Designing a minibinder against a Hymenobacter S1 motif domain-containing protein

The binder covers a surface of strands rich in aromatic and aliphatic side chains, bordered by polar groups and a proline-containing loop. This surface belongs to the target, an S1 motif domain-containing protein from Hymenobacter.

Target sequence: MNGWRIIPNPPFADGLFSEQQTAAWELLKLHLPAGNVLTGKVYIQAEFGVFYDAGLGFPVLINVTEFGNPEGGMLFPDDYPALGSTISGKVWGFDETNRQIRVGRLPDFRVTYRLYTAEEGGRKTPAY

Starting binder, 64 residues: MTIEEVIKEFAEFGKENGVKPEQVMFLIRQMHQYTKNEELKKILKELMEMYDKDPEKVLEKLSQ

Co-folded model of the target and the binder:
């Protein structure tokens, strides 16, 4: 697991794809519009981004391209949000394949609503 | 690199960090999506397919 850093006993939701969590996921998407700010503590750093716990029962991911650094050049792990630190991000989409909330870092992050699938491996721009 | 070596690395990572085998599958899916290593990507896809067919067997392997 080279390049991954994680806190001890991370706050993973059990049964992410169970019937109960499927219903919770659909309700979350209805009640969490794009642009909402989620705040929580970082529990995973990976080269592609960080996950943090906003207490919603689903992972929240900030991809490295969405850190709000316009020049890029973020060095893993020292330039990434620190494990255990409290961070905030604006919701811009939902990854259906992984049931994870996608956010971008404040203050400069532009919001574009998107839905994802595993086959696309990324973003799908909404009509609006 | 072999699928058994990859399973061992994930199982060890899970034990070291207090991550249950079921939750290690979350990490496997994330690494599959984002890795630039094509050999690893293929192995992780095979592991995900094994999990879909027989999840109890894969979870047992990840717990060792």
């Amino acid at each position: 697991m080279n390049g991954w850093r994680i806190i001890p006993n991370p706050p993973f939701a059990d049964g992410l794809f169970s019937e109960q969590q499927t219903a919770a996921w659909e309700l979350l998407k209805l009640h969490l519009p794009a642009g909402n700010v989620l705040t929580g503590k970082v529990y995973i750093q990976a080269e592609f981004g960080v996950f943090y716990d906003a207490g919603l029962g689903f992972p929240v991911l900030i991809n490295v391209t969405e850190f709000g650094n316009p020049e890029g050049g973020m060095l893993f792990p020292d330039d990434y949000p620190a494990l255990g630190s409290t961070i905030s991000g604006k919701v811009w989409g939902f990854d259906e394949t992984n049931r994870q909330i996608r956010v971008g870092r404040l203050p400069d992050f532009r919001v574009t609503y998107r839905l994802y699938t595993a086959e696309e491996g990324g973003r799908k721009t909404p009509a609006y | 690199m072999t699928i058994e070596e990859v399973i061992k690395e994930f199982a060890e990572f899970g034990k070291e960090n207090g991550v249950k085998p079921e939750q290690v599958m979350f990490l496997i899916r994330q690494m599959h999506q984002y890795t630039k290593n094509e050999e690893l990507k293929k192995i992780l896809k095979e592991l995900m397919e094994m999990y879909d067919k027989d999840p109890e067997k894969v979870l047992e392997k990840l717990s060792q």

Every structure and every verdict on binding here comes from computation, not from experiment.

Each variant is made from the best design so far, the incumbent, and compared with it. Target residues are identified as such; all others belong to the binder.

1. Problem: What do N17T in helix 1 and G18L in the following loop do? Solution: They are predicted to impair binding. Asn17 lies against target Ile6 and shares a backbone hydrogen bond with target Asn9, while Gly18 only grazes the surface. The variant cannot be placed reliably. The turn may need glycine's flexibility, but neither substitution is tested alone.

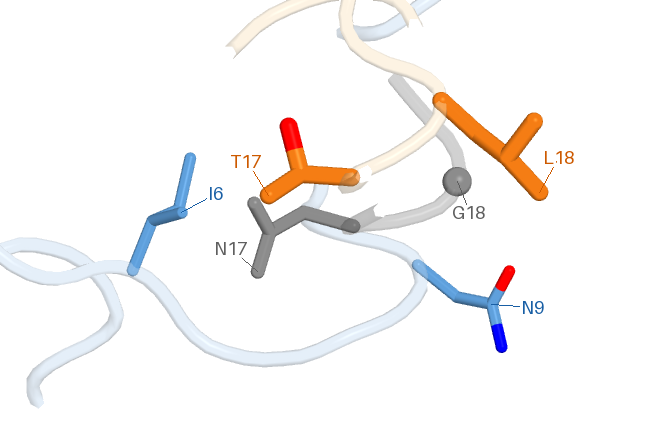
N17T and G18L near target Ile6 and Asn9, with old side chains gray, new ones orange and target residues blue. These views use one predicted model apiece and draw its polar contacts as dashes; the text follows the consensus of the predictions, so the two can differ.

2. Problem: How does N17F fare with Y34M in helix 2? Solution: The pair is predicted to be strongly deleterious. Besides replacing Asn17, it removes Tyr34, which meets target Phe48 and hydrogen-bonds to target Arg102. No dependable binding arrangement emerges; flexible methionine may be a poor stand-in for a ring.

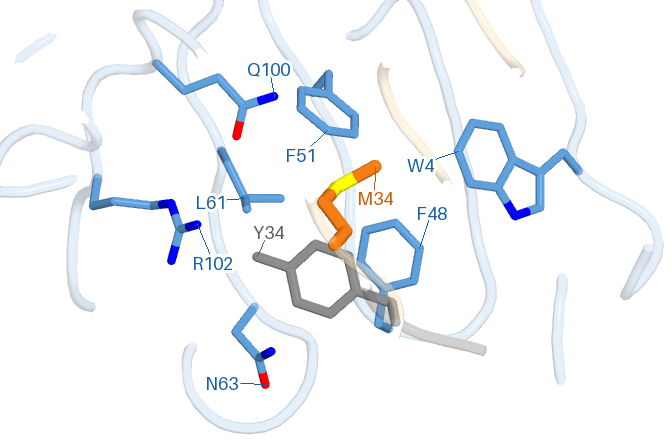
Y34M near target Phe48, Leu61 and Arg102.

3. Problem: What follows from Q23M and L27K, both in helix 2? Solution: They are predicted to destabilize the complex greatly. Gln23 hydrogen-bonds to the target's Phe12 backbone and Asp14, and Leu27 rests against target Met1 and Trp4. The new contacts are uncertain, but burying lysine's charge in that greasy patch is plausibly costly.

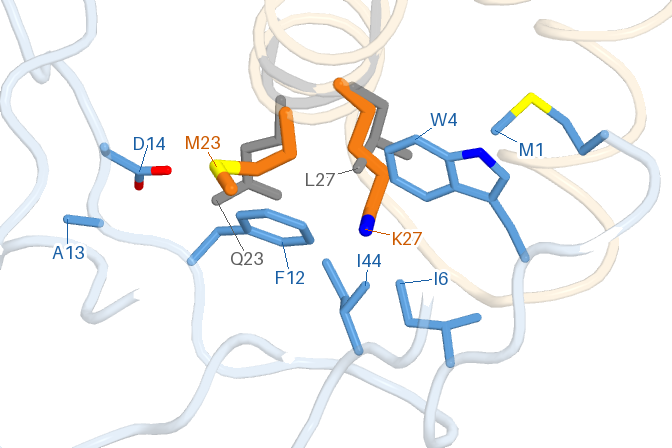
Q23M and L27K, overlaid on the earlier pose, near target Met1, Trp4, Phe12 and Asp14.

4. Problem: And M31R with Y34Q, farther along helix 2? Solution: Binding is predicted to be severely impaired. Met31 covers target Met1 and Trp4, and Tyr34 meets target Phe48. With polar replacements the binder has no clear placement, suggesting that one or both positions need a hydrophobic surface.

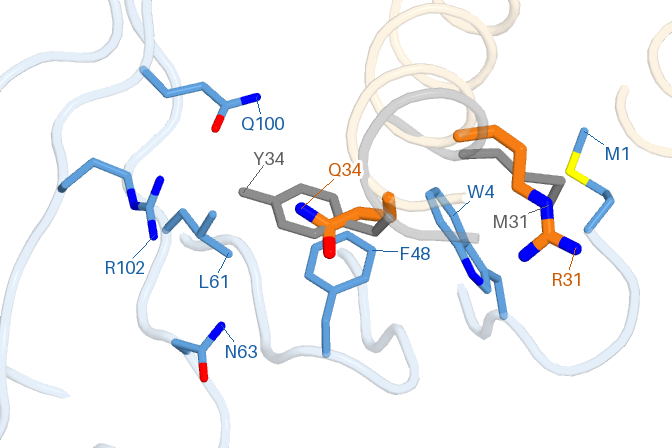
M31R and Y34Q near target Met1, Trp4, Phe48 and Arg102.

5. Problem: What happens with F10D in helix 1 and L27F? Solution: The predicted effect is deleterious, and the starting design remains the incumbent. Phe10 and Leu27 both touch target Met1, whereas the variant's position is unresolved. Aspartate may suit that nonpolar neighbor poorly, or phenylalanine may crowd position 27.

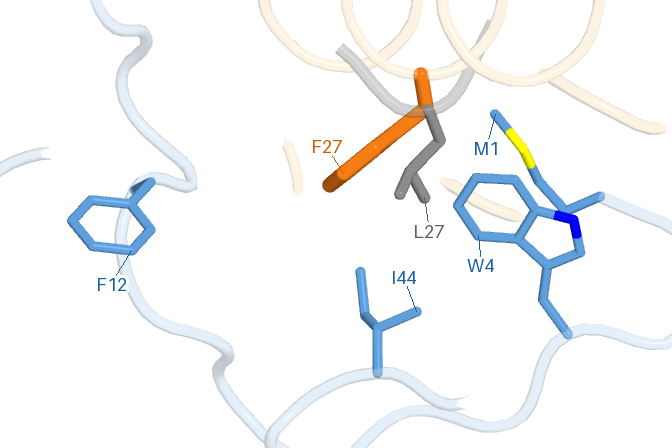
L27F near target Met1, Trp4, Phe12 and Ile44.

6. Problem: What about N17R with Q23F? Solution: This variant is predicted to improve binding and becomes the incumbent. Arg17 gives up asparagine's contacts and makes no lasting ones. Phe23 exchanges glutamine's hydrogen bonds for packing against target Ile6, Pro10, Ala13 and Ile44. Nearby, Glu22 reaches target Asp14, Leu27 reaches target Ile6, and Phe26 trades target Phe12 for Leu16. Filling a hydrophobic hollow with a ring is a likely explanation, though the substitutions are not separated.

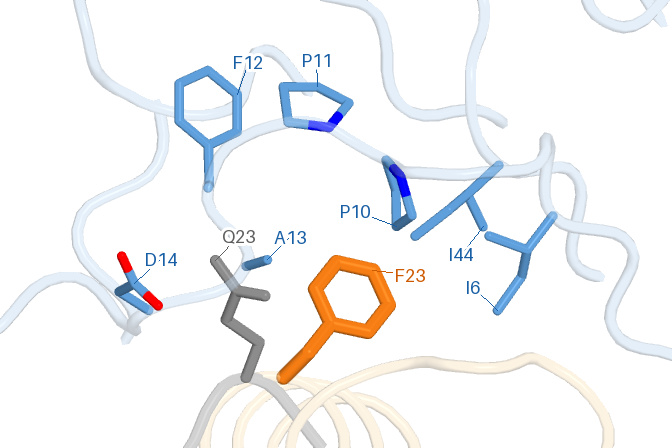
Q23F among target Ile6, Pro10, Ala13 and Ile44.

7. Problem: How does the complex respond to F13M in helix 1 and F26D in helix 2? Solution: It is predicted to be much less stable. Phe13 contacts target Met1 and Ile6, and Phe26 sits among target Leu16, Phe51 and Pro59. The variant yields no trustworthy pose, perhaps because it removes both rings and brings a charge to a nonpolar site.

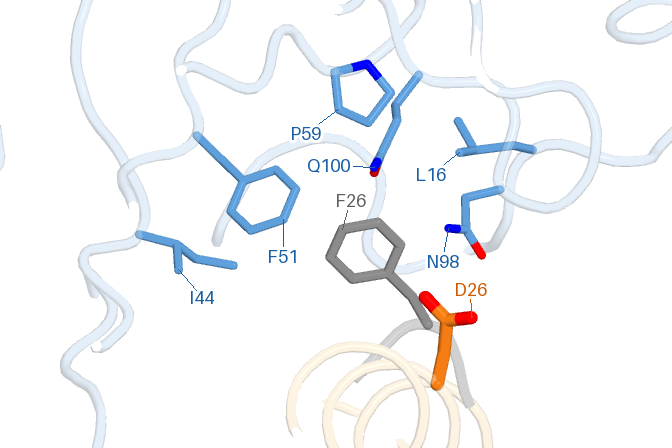
F26D near target Leu16, Phe51 and Pro59.

8. Problem: What comes of V19L, in the loop before helix 2, with Y34F? Solution: The pair is predicted to be strongly beneficial, and both are carried forward. Leu19 still touches target Pro10, and Phe34 keeps tyrosine's current partners, target Phe48 and Leu61. Glu22 gains a hydrogen bond to the target's Gly15 backbone but approaches the like charge of target Asp14. Nonpolar surfaces may fit more snugly, although the contacts hardly explain so large a gain.

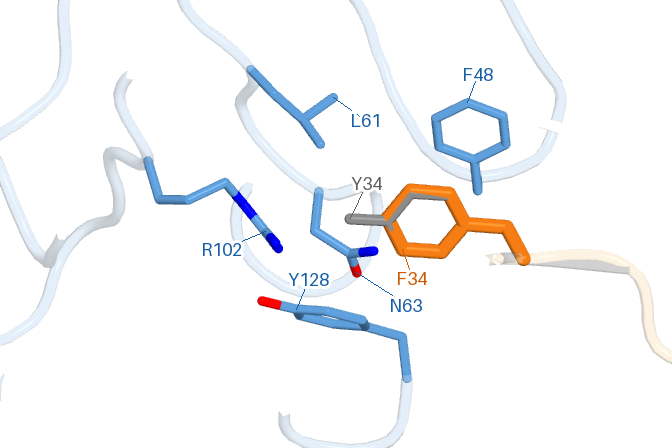
Y34F near target Phe48, Leu61 and Arg102, with the old binder overlaid on the new pose.

9. Problem: Where do Q30W and M31S in helix 2 lead? Solution: They are predicted to impair binding sharply. Gln30 lies against target Trp4, Phe48 and Phe51 while hydrogen-bonding to target Gln100; Met31 covers target Met1 and Trp4. The variant finds no convincing seat. Tryptophan may be too bulky, and serine too small and polar.

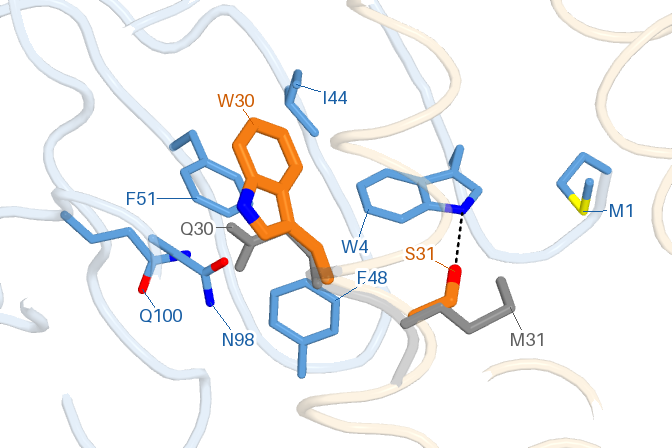
Q30W and M31S near target Met1, Trp4, Phe51 and Gln100.

10. Problem: What is the effect of F13W with K41Y in helix 3? Solution: The pair is predicted to destabilize the complex. Trp13 meets target Met1, Trp4 and Ile6 just as Phe13 does, and neither residue at position 41 keeps contact with the target. The contacts leave this loss unexplained.

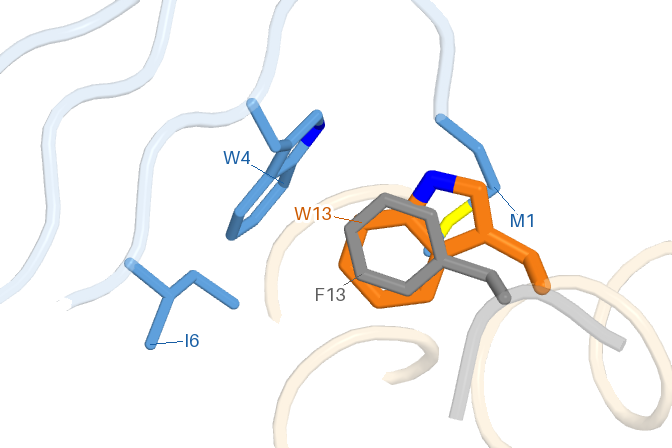
F13W beside target Met1, Trp4 and Ile6.

11. Problem: What if F23Q accompanies Q30W? Solution: The result is predicted to be highly deleterious. The incumbent's Phe23 occupies its hollow and shares a backbone hydrogen bond with target Ala13, while Gln30 bonds to target Gln100. No reliable arrangement survives their replacement. Both variants containing Trp30 fare badly, but losing the ring at 23 could also contribute.

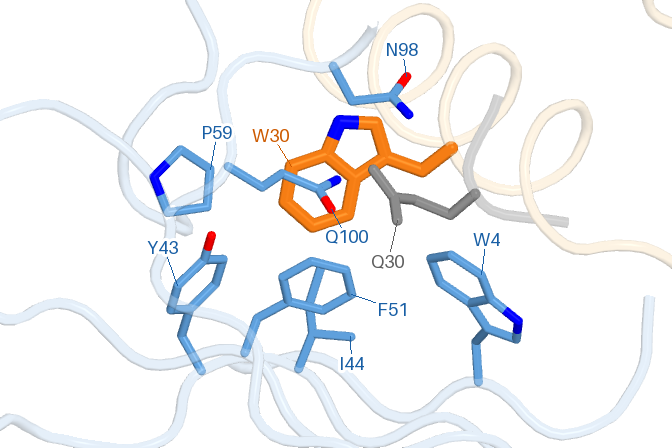
Q30W near target Trp4, Ile44, Phe51 and Gln100.

12. Problem: How do L19V and K41Y compare with the incumbent? Solution: They are predicted to impair binding greatly. Val19 still reaches target Pro10, and position 41 again has no lasting partner. Glu22 loses both its bond to target Gly15 and its close approach to the charge of target Asp14. Leucine's longer reach may help seat the loop, though an effect of Tyr41 cannot be excluded.

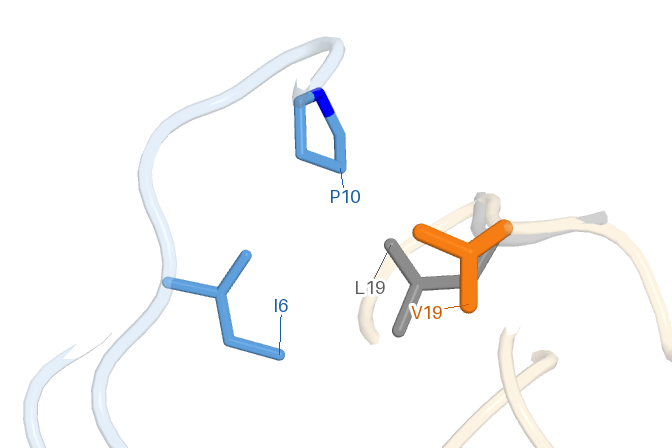
L19V beside target Ile6 and Pro10.

13. Problem: What do L27I and Q33S in helix 2 bring? Solution: They are predicted to stabilize the complex substantially, giving a new incumbent. Ile27 keeps target Trp4 but releases target Ile6, and Ser33 preserves the hydrogen bond to target Asn98. Lys20 gains contact with target Ala13, and Phe26 with target Leu16. Glu22 now rests against target Gly15 without the hydrogen bond and avoids the charge of target Asp14. The more compact side chains may let the helix settle better.

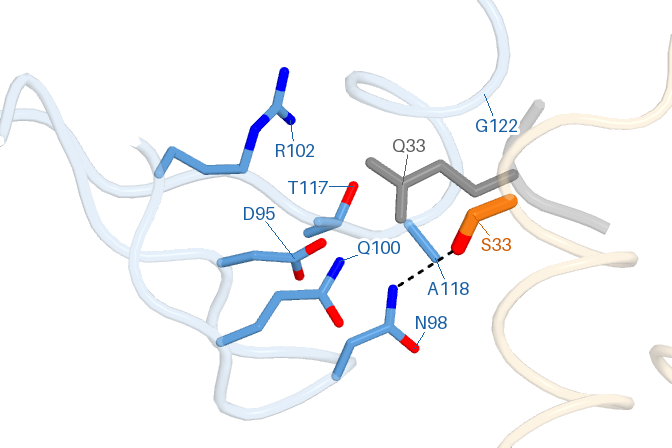
Q33S near target Asp95, Asn98 and Gln100.

14. Problem: What about E22G and S33P, toward opposite ends of helix 2? Solution: A strongly deleterious effect is predicted. Glu22 leans on target Asp14 and Gly15, and Ser33 bonds to target Asn98; the variant's contacts cannot be assigned with confidence. Glycine and proline both tend to weaken helices, so the fold itself may suffer.

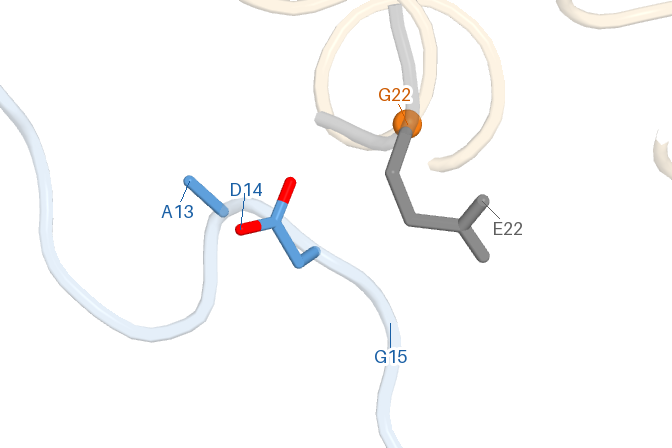
E22G beside target Ala13, Asp14 and Gly15.

15. Problem: How do F26M and I27L fare? Solution: They are predicted to destabilize the complex severely. Phe26 nestles against target Leu16, Phe51 and Pro59, whereas Met26 merely brushes target Ile44 and Gln100. Leu27 regains target Ile6, but Ser33 loses its hydrogen bond and Glu22 again nears the charge of target Asp14. The missing ring probably matters, although the reversion at 27 may share the blame.

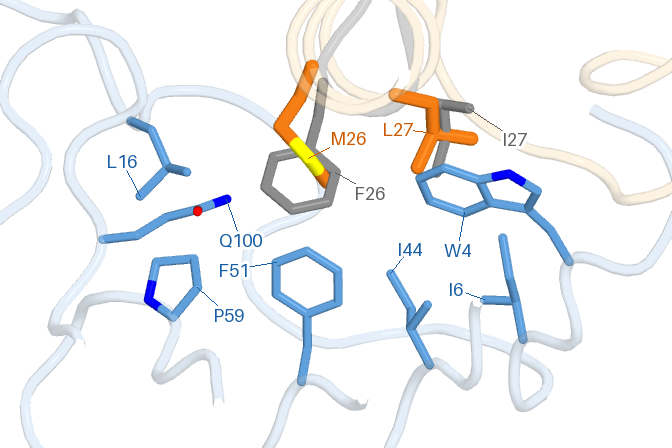
F26M and I27L near target Trp4, Ile6, Leu16, Phe51 and Pro59.

16. Problem: What results from Q30I with S33Q? Solution: Binding is predicted to be greatly impaired, so the incumbent stands. Ile30 keeps target Trp4 and Phe51 and adds target Phe48, but loses the bond to target Gln100. Gln33 bonds to target Asp95 and Gln100 as well as Asn98. Extra hydrogen bonds evidently need not pay, perhaps because they compete with water and immobilize a long side chain.

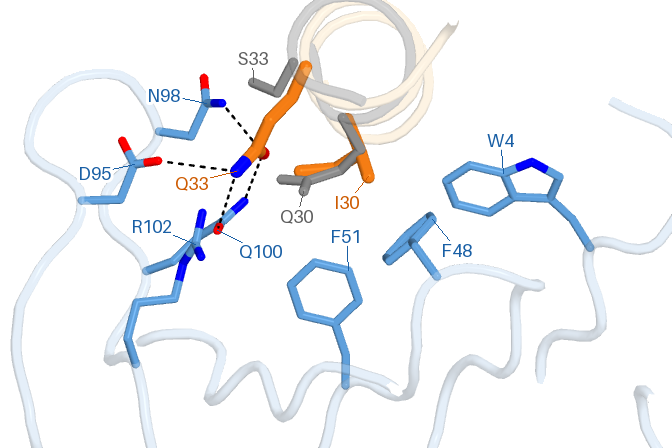
Q30I and S33Q near target Trp4, Phe48, Phe51, Asp95, Asn98 and Gln100.

The best design is variant 13, which carries N17R, V19L, Q23F, L27I, Q33S and Y34F. Its interface is modelled with confidence, and it is predicted to bind far better than the start.

Final sequence: MTIEEVIKEFAEFGKERGLKPEFVMFIIRQMHSFTKNEELKKILKELMEMYDKDPEKVLEKLSQ

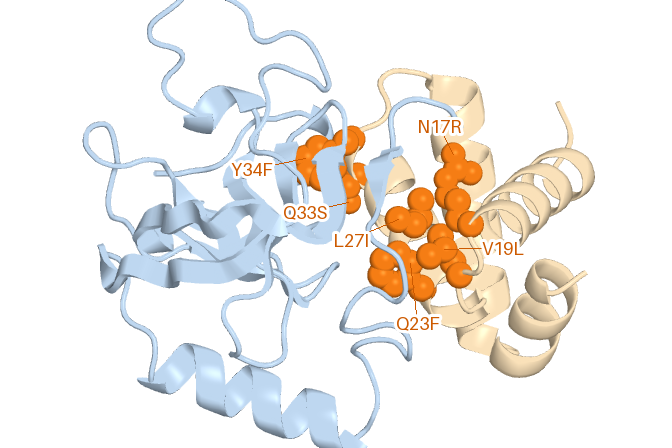
The final complex, with the target pale blue, the binder pale orange and side chains that differ from the start as orange spheres.

What, then, does this target want? The predictions favor a hydrophobic face centered on helix 2, with phenylalanines at 23 for the hollow around target Ile6 and Ile44, at 26 for target Leu16, Phe51 and Pro59, and at 34 for target Phe48 and Leu61. Phe10, Phe13, Ile27 and Met31 together cover target Met1 and Trp4, while Leu19 meets target Ile6 and Pro10.

They also favor a few well-placed polar groups: Gln30 bonding to target Gln100, and a small Ser33 to target Asn98. Around these, Lys20 and Lys45 form salt bridges with target Asp14 and Glu119 respectively, and Arg29 rests on target Phe17, although no variant tests those three positions.

Because substitutions come in pairs, rules for single positions remain inferences. Within that limit, the predictions argue against charges on the hydrophobic face, losing the rings at 23, 26 or 34, tryptophan or isoleucine at 30, and glycine or proline within helix 2.